Scientist: A tryptophan sits in a loop at the site on our target, the [ribosomal protein bS18]-alanine N-acetyltransferase of Betaproteobacteria.

The target sequence is: MHQEDVDAVSGIEKTIYAFPWTAGNFTDCLTSGYRCHVLIRNDMLAAYGVQMPIMDEMHLLNLSVASEFQKLGIGKVLLNFLATDAVRHKASKMILEVRRTNLAAIFLYESSGFNQIGLRKNYYPASDCREDAIVMEMSL

The starting minibinder, 82 residues long, is: MSFEEFLKEFEKKLEKLEKKVEDDNAGLSEFEELKDFVEERLEEVLDDPEEIEKYEKRLFRVMKSFQYLQLEYFLKRMGRHP

Computed backbone of the complex, before any changes:
């Protein structure tokens, strides 16, 4: 991901999520040296990911697939690439948080080797309240 | 500066930054300042393998705490993502 990708990424983000990251947030990830990647399919931005190294851990902060490319296995392709990138940067594990109700993402992560290791109460905003997060980990 | 003095100063600076993040008074420049302090001083103390081995676990924990604080700072500003 380069700065020139940020407007397209932000545009997709707004179409997918109730509480999207802003273009400024993606720019901050780039300028802070986070590992940000895009997946191009048929000359279109199909997916993107953001991960942050914390010593021997790689924290997956965002993994998103554009609506027109969903359910085509693209999320898993990008996740496998991000895991390979994490190994190249000497991480021994990947860690993420996911909404308890995001069953599609949980299935993707479990099928990729992630296991649930904890719960964070009231981690995510929701319409009338906050929603719990499942903490998941994969050994690399 | 000794490796022990470096770690004490790093821990002290990190504690101050933790309070600023908690109070919403931190900015990116304060994280860069601490990062620059760590990188510069580490180069000065990395010449002695016995000292490195003696302090490596403590350094690892403090570095991990600093990077977790950076993550907390960004998530407060960006919101947590599914």
């Amino acid at each position: 991901m380069h700065q020139e990708d940020v407007d397209a990424v932000s545009g997709i983000e707004k179409t997918i999520y109730a509480f999207p990251w802003t273009a400024g947030n993606f720019t901050d990830c780039l300028t802070s040296g986070y590992r940000c990647h895009v997946l191009i399919r048929n000359d279109m931005l199909a997916a993107y990911g953001v991960q942050m190294p914390i010593m021997d851990e790689m924290h997956l902060l965002n993994l998103s697939v554009a609506s027109e490319f969903q359910k085509l296995g693209i999320g898993k392709v990008l996740l496998n690439f991000l895991a390979t990138d994490a190994v190249r940067h000497k991480a021994s594990k990947m860690i993420l948080e996911v909404r308890r109700t995001n069953l599609a993402a949980i299935f993707l992560y479990e099928s990729s080797g992630f296991n649930q290791i904890g719960l964070r109460k009231n981690y995510y905003p929701a319409s009338d309240c906050r929603e719990d997060a499942i903490v998941m980990e994969m050994s690399l | 500066m000794s490796f022990e003095e470096f770690l004490k100063e790093f821990e002290k600076k990190l504690e101050k930054l933790e309070k600023k993040v908690e109070d919403d008074n931190a900015g990116l420049s304060e994280f860069e300042e601490l990062k620059d302090f760590v990188e510069e001083r580490l180069e000065e103390v990395l010449d002695d393998p016995e000292e490195i081995e003696k302090y490596e676990k403590r350094l690892f924990r403090v570095m991990k705490s600093f990077q977790y604080l950076q993550l907390e700072y960004f998530l407060k500003r960006m919101g947590r993502h599914p």

How do they meet?

Colleague: All structures and binding outcomes here are computed predictions, and none comes from an assay. The binder's third helix lies across the target's strand residues Met52, Ile54, His59 and Leu61, with Lys64 forming salt bridges to target Asp56 and Glu57. At the helix's end, Met78 reaches that tryptophan, Trp21. The binder's tail, Gly79 to Pro82, then runs among target Tyr17, Trp21, Tyr123 and Tyr124.

Scientist: With that as the working design, what does Q67V in the third helix do?

Colleague: It scores far below the start, with no reliable placement on the target. Gln67 rests against target Ile54 and Met55 and hydrogen-bonds to the Met55 backbone. Valine's side chain cannot make that bond and suits a helix less well, either of which may matter. Glutamine stays.

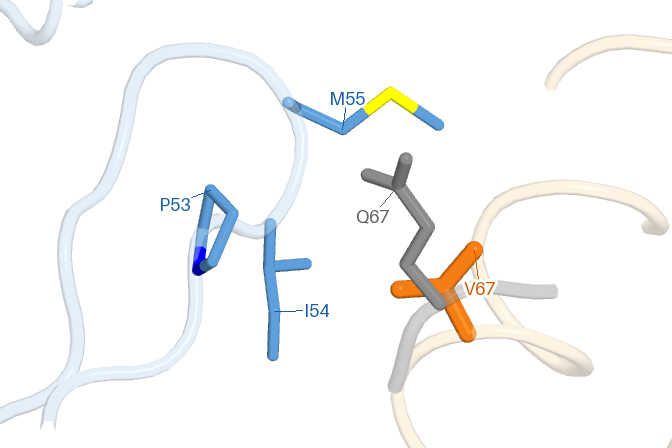
Q67V beside target Pro53, Ile54 and Met55, with the old side chain gray, the new one orange and target residues blue. Each close-up shows one of several predicted models, with close polar atoms joined by dashes; the text goes by what most predictions agree on, which may be fewer bonds.

Scientist: What about E32L in the second helix, with E51Q and F74M in the third?

Colleague: This variant scores above the start and becomes the working design. Phe74 lay against target Ser32 and Tyr34, whereas the flexible Met74 meets Asp28 and Tyr34. Binder Leu32 grazes target Thr31 and Ser32, where glutamate had no lasting contact, and position 51 stays out of contact. Binder Leu28 also reaches target Asp28. No single replacement can take the credit.

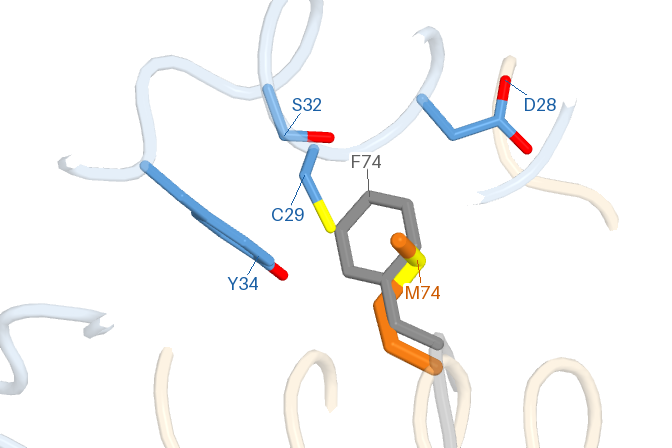
F74M with target Asp28, Cys29, Ser32 and Tyr34.

Scientist: And M74L at that same position?

Colleague: Leucine scores below methionine, which is kept. It still touches target Tyr34 but loses Asp28, and the tail's contacts shift. Both side chains are nonpolar, so the difference may lie in methionine's longer, unbranched reach.

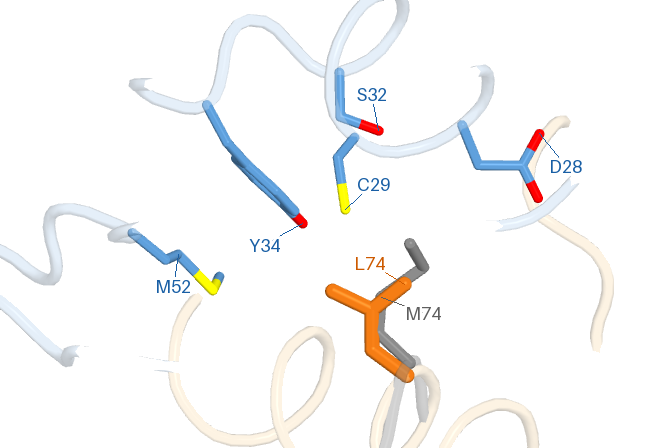
M74L with target Asp28, Tyr34 and Met52.

Scientist: How does M74Y compare?

Colleague: It scores far below the working design and is dropped. No dependable pose emerges to show what becomes of the contacts with target Asp28 and Tyr34. Since phenylalanine was accommodated at the start, the added hydroxyl is a likelier difficulty than the ring alone.

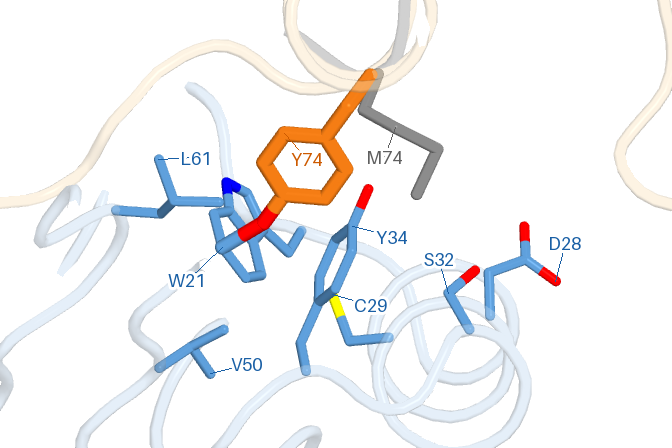
M74Y with target Trp21, Asp28, Tyr34 and Leu61.

Scientist: What happens with R80E in the tail?

Colleague: It scores about level, so arginine remains. Arg80 lies against target Tyr123 and Tyr124 and hydrogen-bonds to Tyr123, while glutamate finds no regular partner. Those contacts apparently add little, though a new one between binder Gln70 and target Tyr34 could offset their loss.

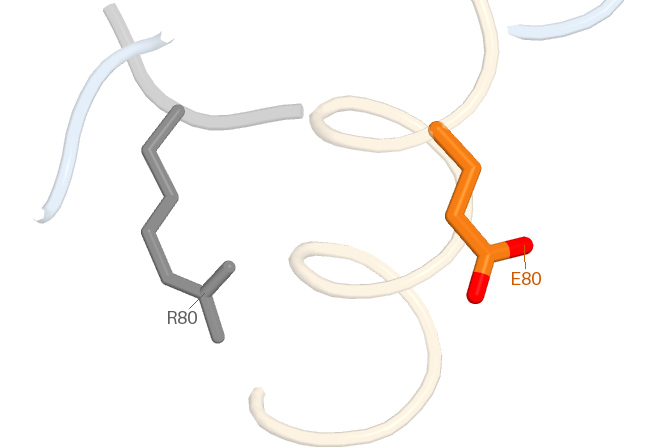
R80E, with the old binder laid onto the new pose and no target residue near enough to draw.

Scientist: And M78H, at the end of the third helix?

Colleague: That scores below the working design and is set aside. Met78 nestles against target Trp21, Asn25 and Cys29, and its backbone hydrogen-bonds to Trp21. Histidine keeps only Asn25. A rigid, polar ring probably fills the space between tryptophan and cysteine less well than a pliable, nonpolar chain.

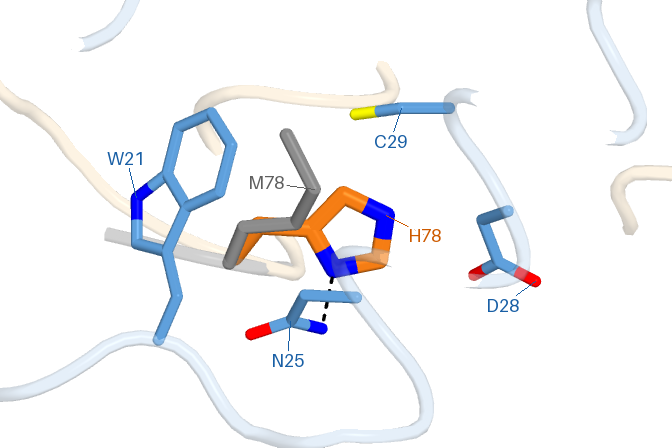
M78H with target Trp21, Asn25, Asp28 and Cys29.

Scientist: Suppose M78H comes with Y68R in the same helix and R80K in the tail.

Colleague: The combination scores far below, and cannot be placed with confidence. It removes Tyr68, which touches target Ile54 and hydrogen-bonds to Glu57 and His59, along with Met78 and Arg80. Histidine is already unfavorable alone, but the further drop cannot be divided between the other replacements. None is kept.

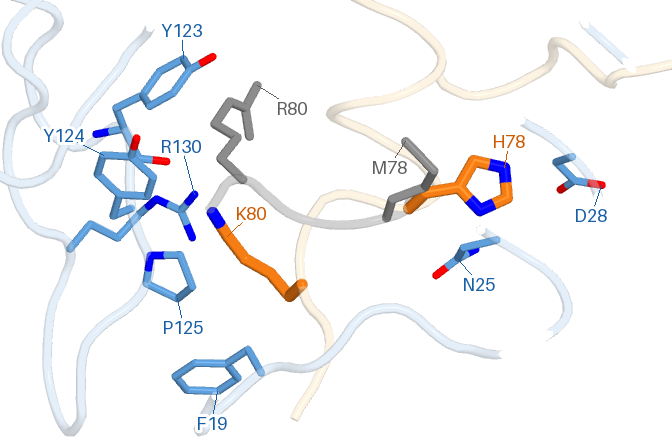
R80K and M78H laid onto the earlier design's pose, near target Asn25, Asp28, Tyr123 and Tyr124.

Scientist: What does P82A do at the binder's tip?

Colleague: It scores much the same, and proline stays. Pro82 touches target Tyr17, Arg99 and Asn102, whereas alanine meets Leu60. Binder Arg80 switches its hydrogen bond from target Tyr123 to His59, suggesting that the tail has other, comparable ways to settle.

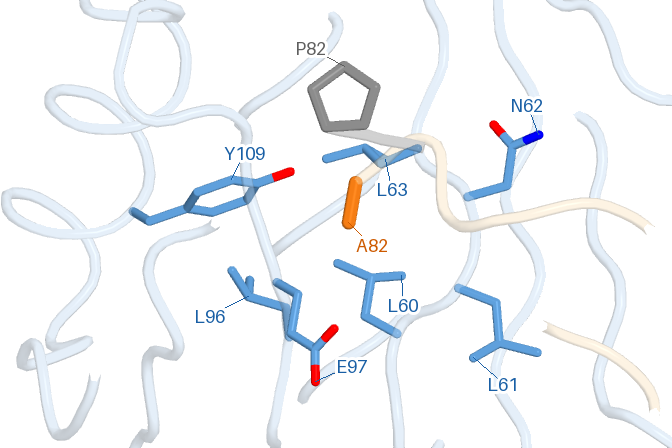
P82A near target Leu60, Leu61 and Asn62, with the old binder laid onto the new pose.

Scientist: And Y68M together with R80E and P82A?

Colleague: This one scores below the working design and is discarded. Met68 retains target Ile54 but loses Glu57 and His59. The tail rearranges: Ala82 bonds backbone to backbone with target Leu61, and Glu80 bonds to the backbone of target Glu97, bringing like charges close. Each tail replacement was neutral alone, which points toward Y68M, although they may behave differently together.

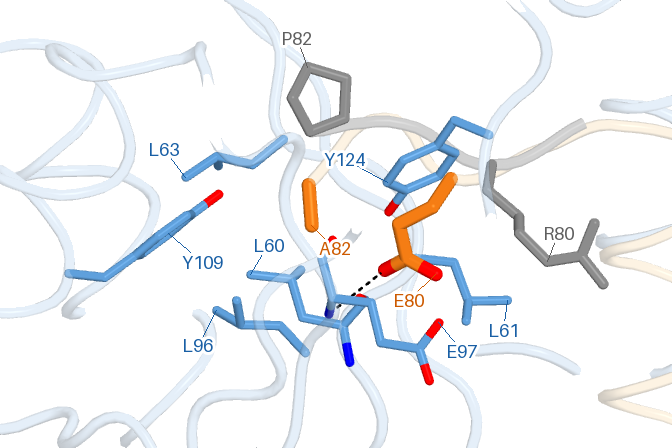
P82A and R80E near target Leu60, Leu61, Glu97 and Tyr124, with the old binder laid onto the new pose.

Scientist: How about L71K in the third helix?

Colleague: Lysine scores above leucine and is carried forward. It preserves the contacts with target Met52, Ile54, His59 and Leu61, and adds a hydrogen bond to His59 and a salt bridge to Glu97. Its hydrocarbon stem seems to do leucine's job while its charged tip reaches polar partners. Binder Glu72 also pairs with target Arg120, though Tyr68 loses its bond to target His59.

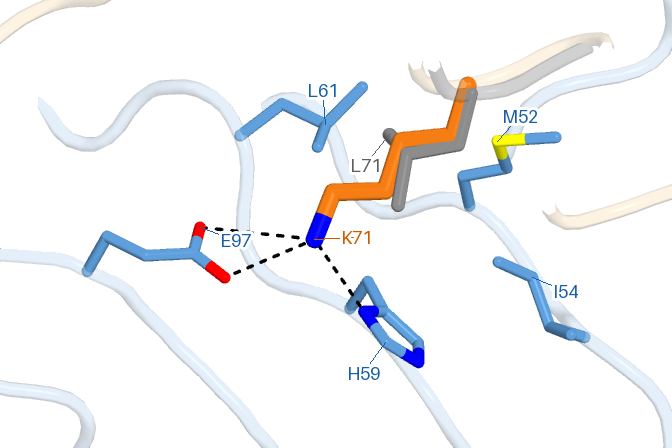
L71K with target Met52, Ile54, His59, Leu61 and Glu97.

Scientist: What of L32N, Q67R and R80I, spanning the second helix, third helix and tail?

Colleague: Together they score below the new working design, so none stays. Asn32 loses leucine's light touch on the target. Arg67 bonds to the backbone of target Pro53 instead of Met55. Ile80 gives up target Tyr123 and lies against Glu97, Val98, Arg99 and Tyr124. The salt bridge from Lys64 to target Asp56 also disappears, and the cause cannot be isolated.

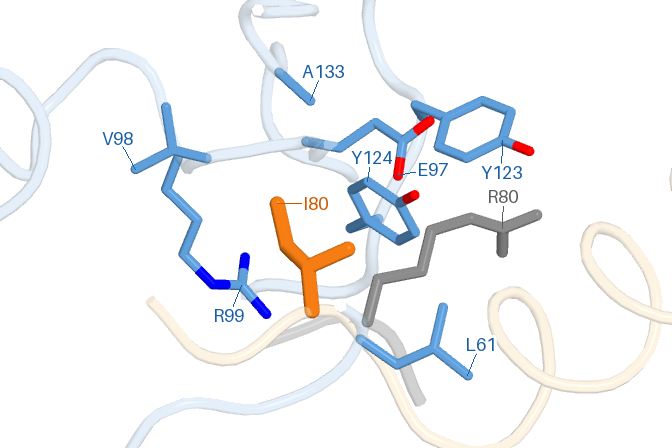
R80I with target Glu97, Val98, Arg99 and Tyr124.

Scientist: And K64N, earlier in the third helix?

Colleague: Asparagine scores below lysine, which is retained. Lys64 rests on target Met55 and pairs with Asp56 and Glu57, while the short, neutral Asn64 only brushes Ile54 and Met55. This acidic patch appears to favor a long, positively charged partner.

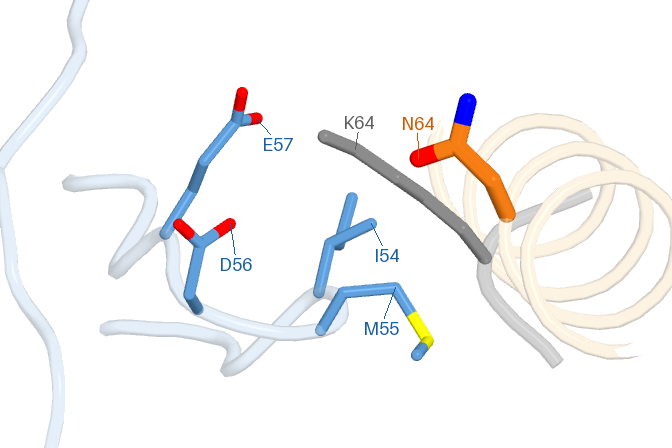
K64N with target Ile54, Met55, Asp56 and Glu57.

Scientist: What does Q70E do, further along that helix?

Colleague: It scores above the working design and takes its place. Glutamate, like glutamine, hydrogen-bonds to target Tyr34 and touches Tyr34 and Met52. Elsewhere, binder Lys35 gains a bond to the backbone of target Ser32. A carboxylate may accept tyrosine's hydrogen bond more strongly, but the unchanged local contacts do not settle the reason.

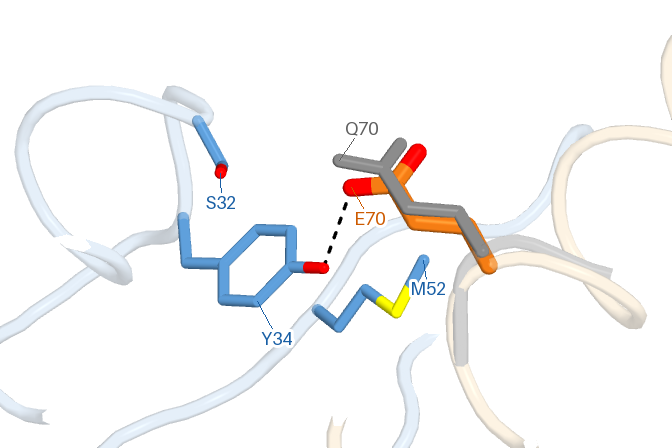
Q70E with target Ser32, Tyr34 and Met52.

Scientist: And E70W, L75R and M78F, all in the third helix?

Colleague: That variant scores far below, has no trustworthy pose, and is dropped. It replaces the partner of target Tyr34, puts a charge where Leu75 meets target Leu61, and sets a ring where Met78 meets target Trp21. Crowding or a buried charge is plausible, but no one replacement can be blamed.

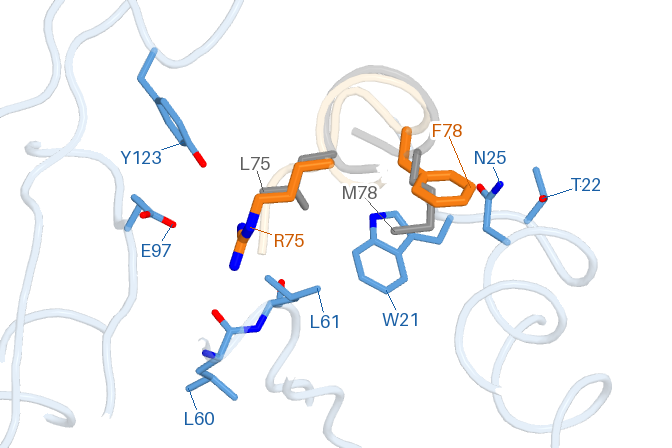
M78F and L75R laid onto the earlier design's pose, near target Trp21, Asn25 and Leu61.

Scientist: What about R41Q in the second helix?

Colleague: The two designs score about alike, and arginine stays. Neither side chain makes lasting contact with the target, which fits the lack of change.

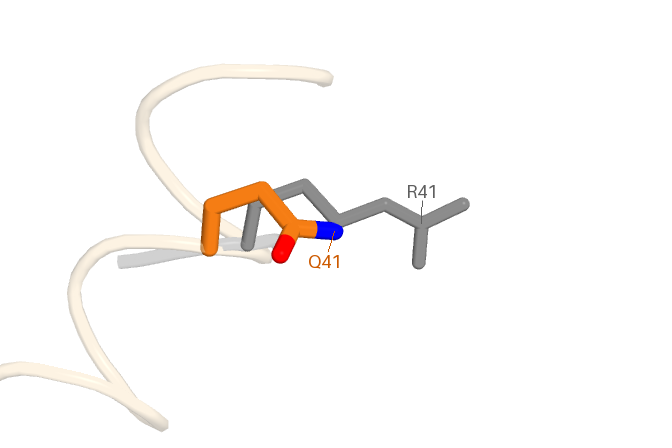
R41Q, with no target residue near enough to draw.

Scientist: How does M78L fare?

Colleague: It scores below the working design, so methionine remains. Leucine keeps target Trp21 and Asn25, and even gains a backbone hydrogen bond to Trp21, but loses Cys29. Binder Leu75 also parts from target Leu61. Histidine lost the cysteine too, so methionine's reach may be what suits this spot.

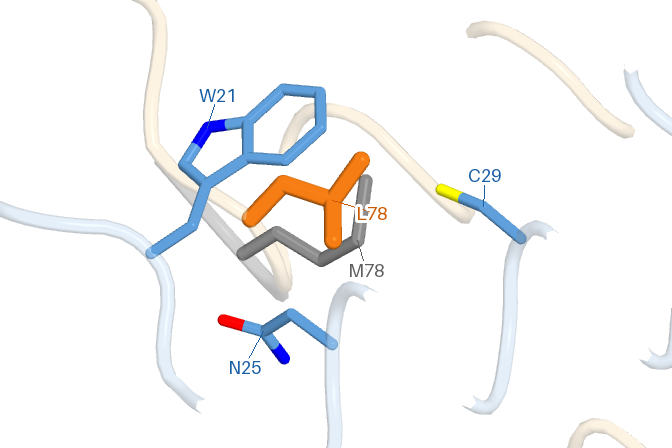
M78L with target Trp21, Asn25 and Cys29.

Scientist: And Y68W?

Colleague: Tryptophan scores on a par with tyrosine and is not adopted. It keeps target Ile54 and His59, loses the hydrogen bond to Glu57, and touches Arg120. An aromatic face may matter more here than that particular bond.

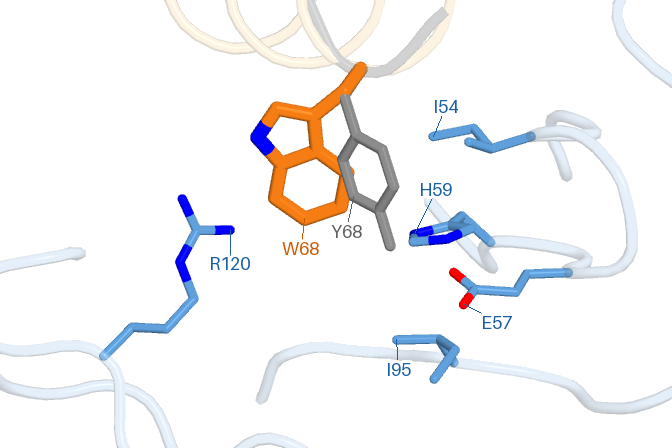
Y68W with target Ile54, Glu57, His59 and Arg120.

Scientist: What does P82A do in the present working design?

Colleague: Again it scores about level, and proline is kept. Pro82 touches target Tyr17 and Arg99, with its backbone bonding to Arg99 and Asn102. Alanine meets target Leu61 instead, and binder His81 loses contacts too. An adaptable tail would explain why so little changes overall.

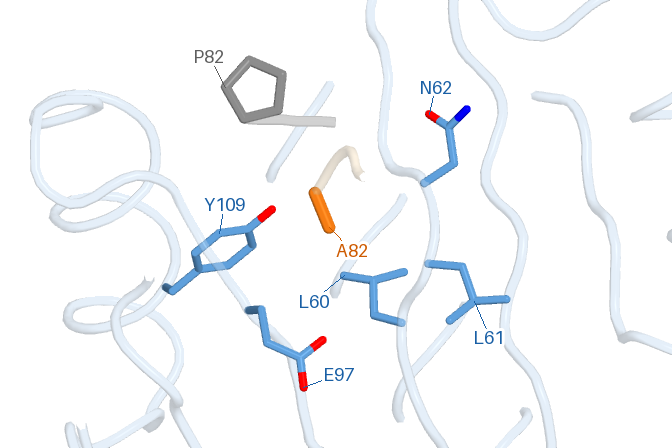
P82A near target Leu60, Leu61 and Asn62, with the old binder laid onto the new pose.

Scientist: And R80V in the tail?

Colleague: It scores neither clearly above nor below, leaving arginine in place. Valine still lies against target Tyr123 and Tyr124. It loses the hydrogen bond to Tyr123 but also removes a positive charge near target Arg130, and these effects may cancel.

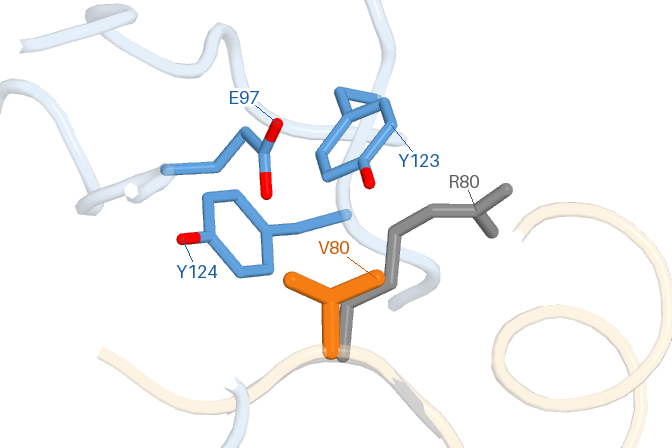
R80V with target Glu97, Tyr123 and Tyr124.

Scientist: Which design comes out best overall?

Colleague: The one carrying E32L, E51Q, Q70E, L71K and F74M. It scores far above the start, and its interface is confidently predicted.

Its sequence is: MSFEEFLKEFEKKLEKLEKKVEDDNAGLSEFLELKDFVEERLEEVLDDPEQIEKYEKRLFRVMKSFQYLEKEYMLKRMGRHP

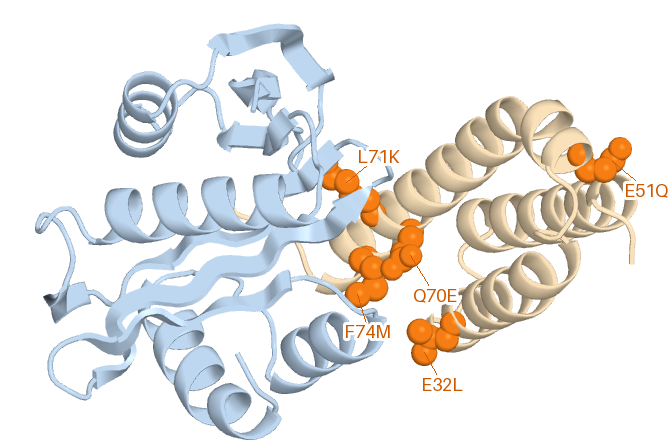
The final complex, with the target pale blue, the binder pale orange and side chains that differ from the start as orange spheres.

Scientist: So what does this target want from a binder?

Colleague: The predictions favor a helix whose side chains cover nonpolar surface while reaching polar partners. That means lysine at 64 for target Asp56 and Glu57, glutamine at 67 for the target's Met55 backbone, glutamate at 70 for target Tyr34, and lysine at 71 for target His59 and Glu97. They also favor an aromatic ring at 68 over target Ile54 and His59, and flexible methionines at 74 and 78, beside target Tyr34 and Trp21 respectively.

Binder positions 41, 80 and 82 tolerate the single replacements tried. The changes to avoid are short side chains at 64 or 67, leucine or tyrosine at 74, and leucine or histidine at 78.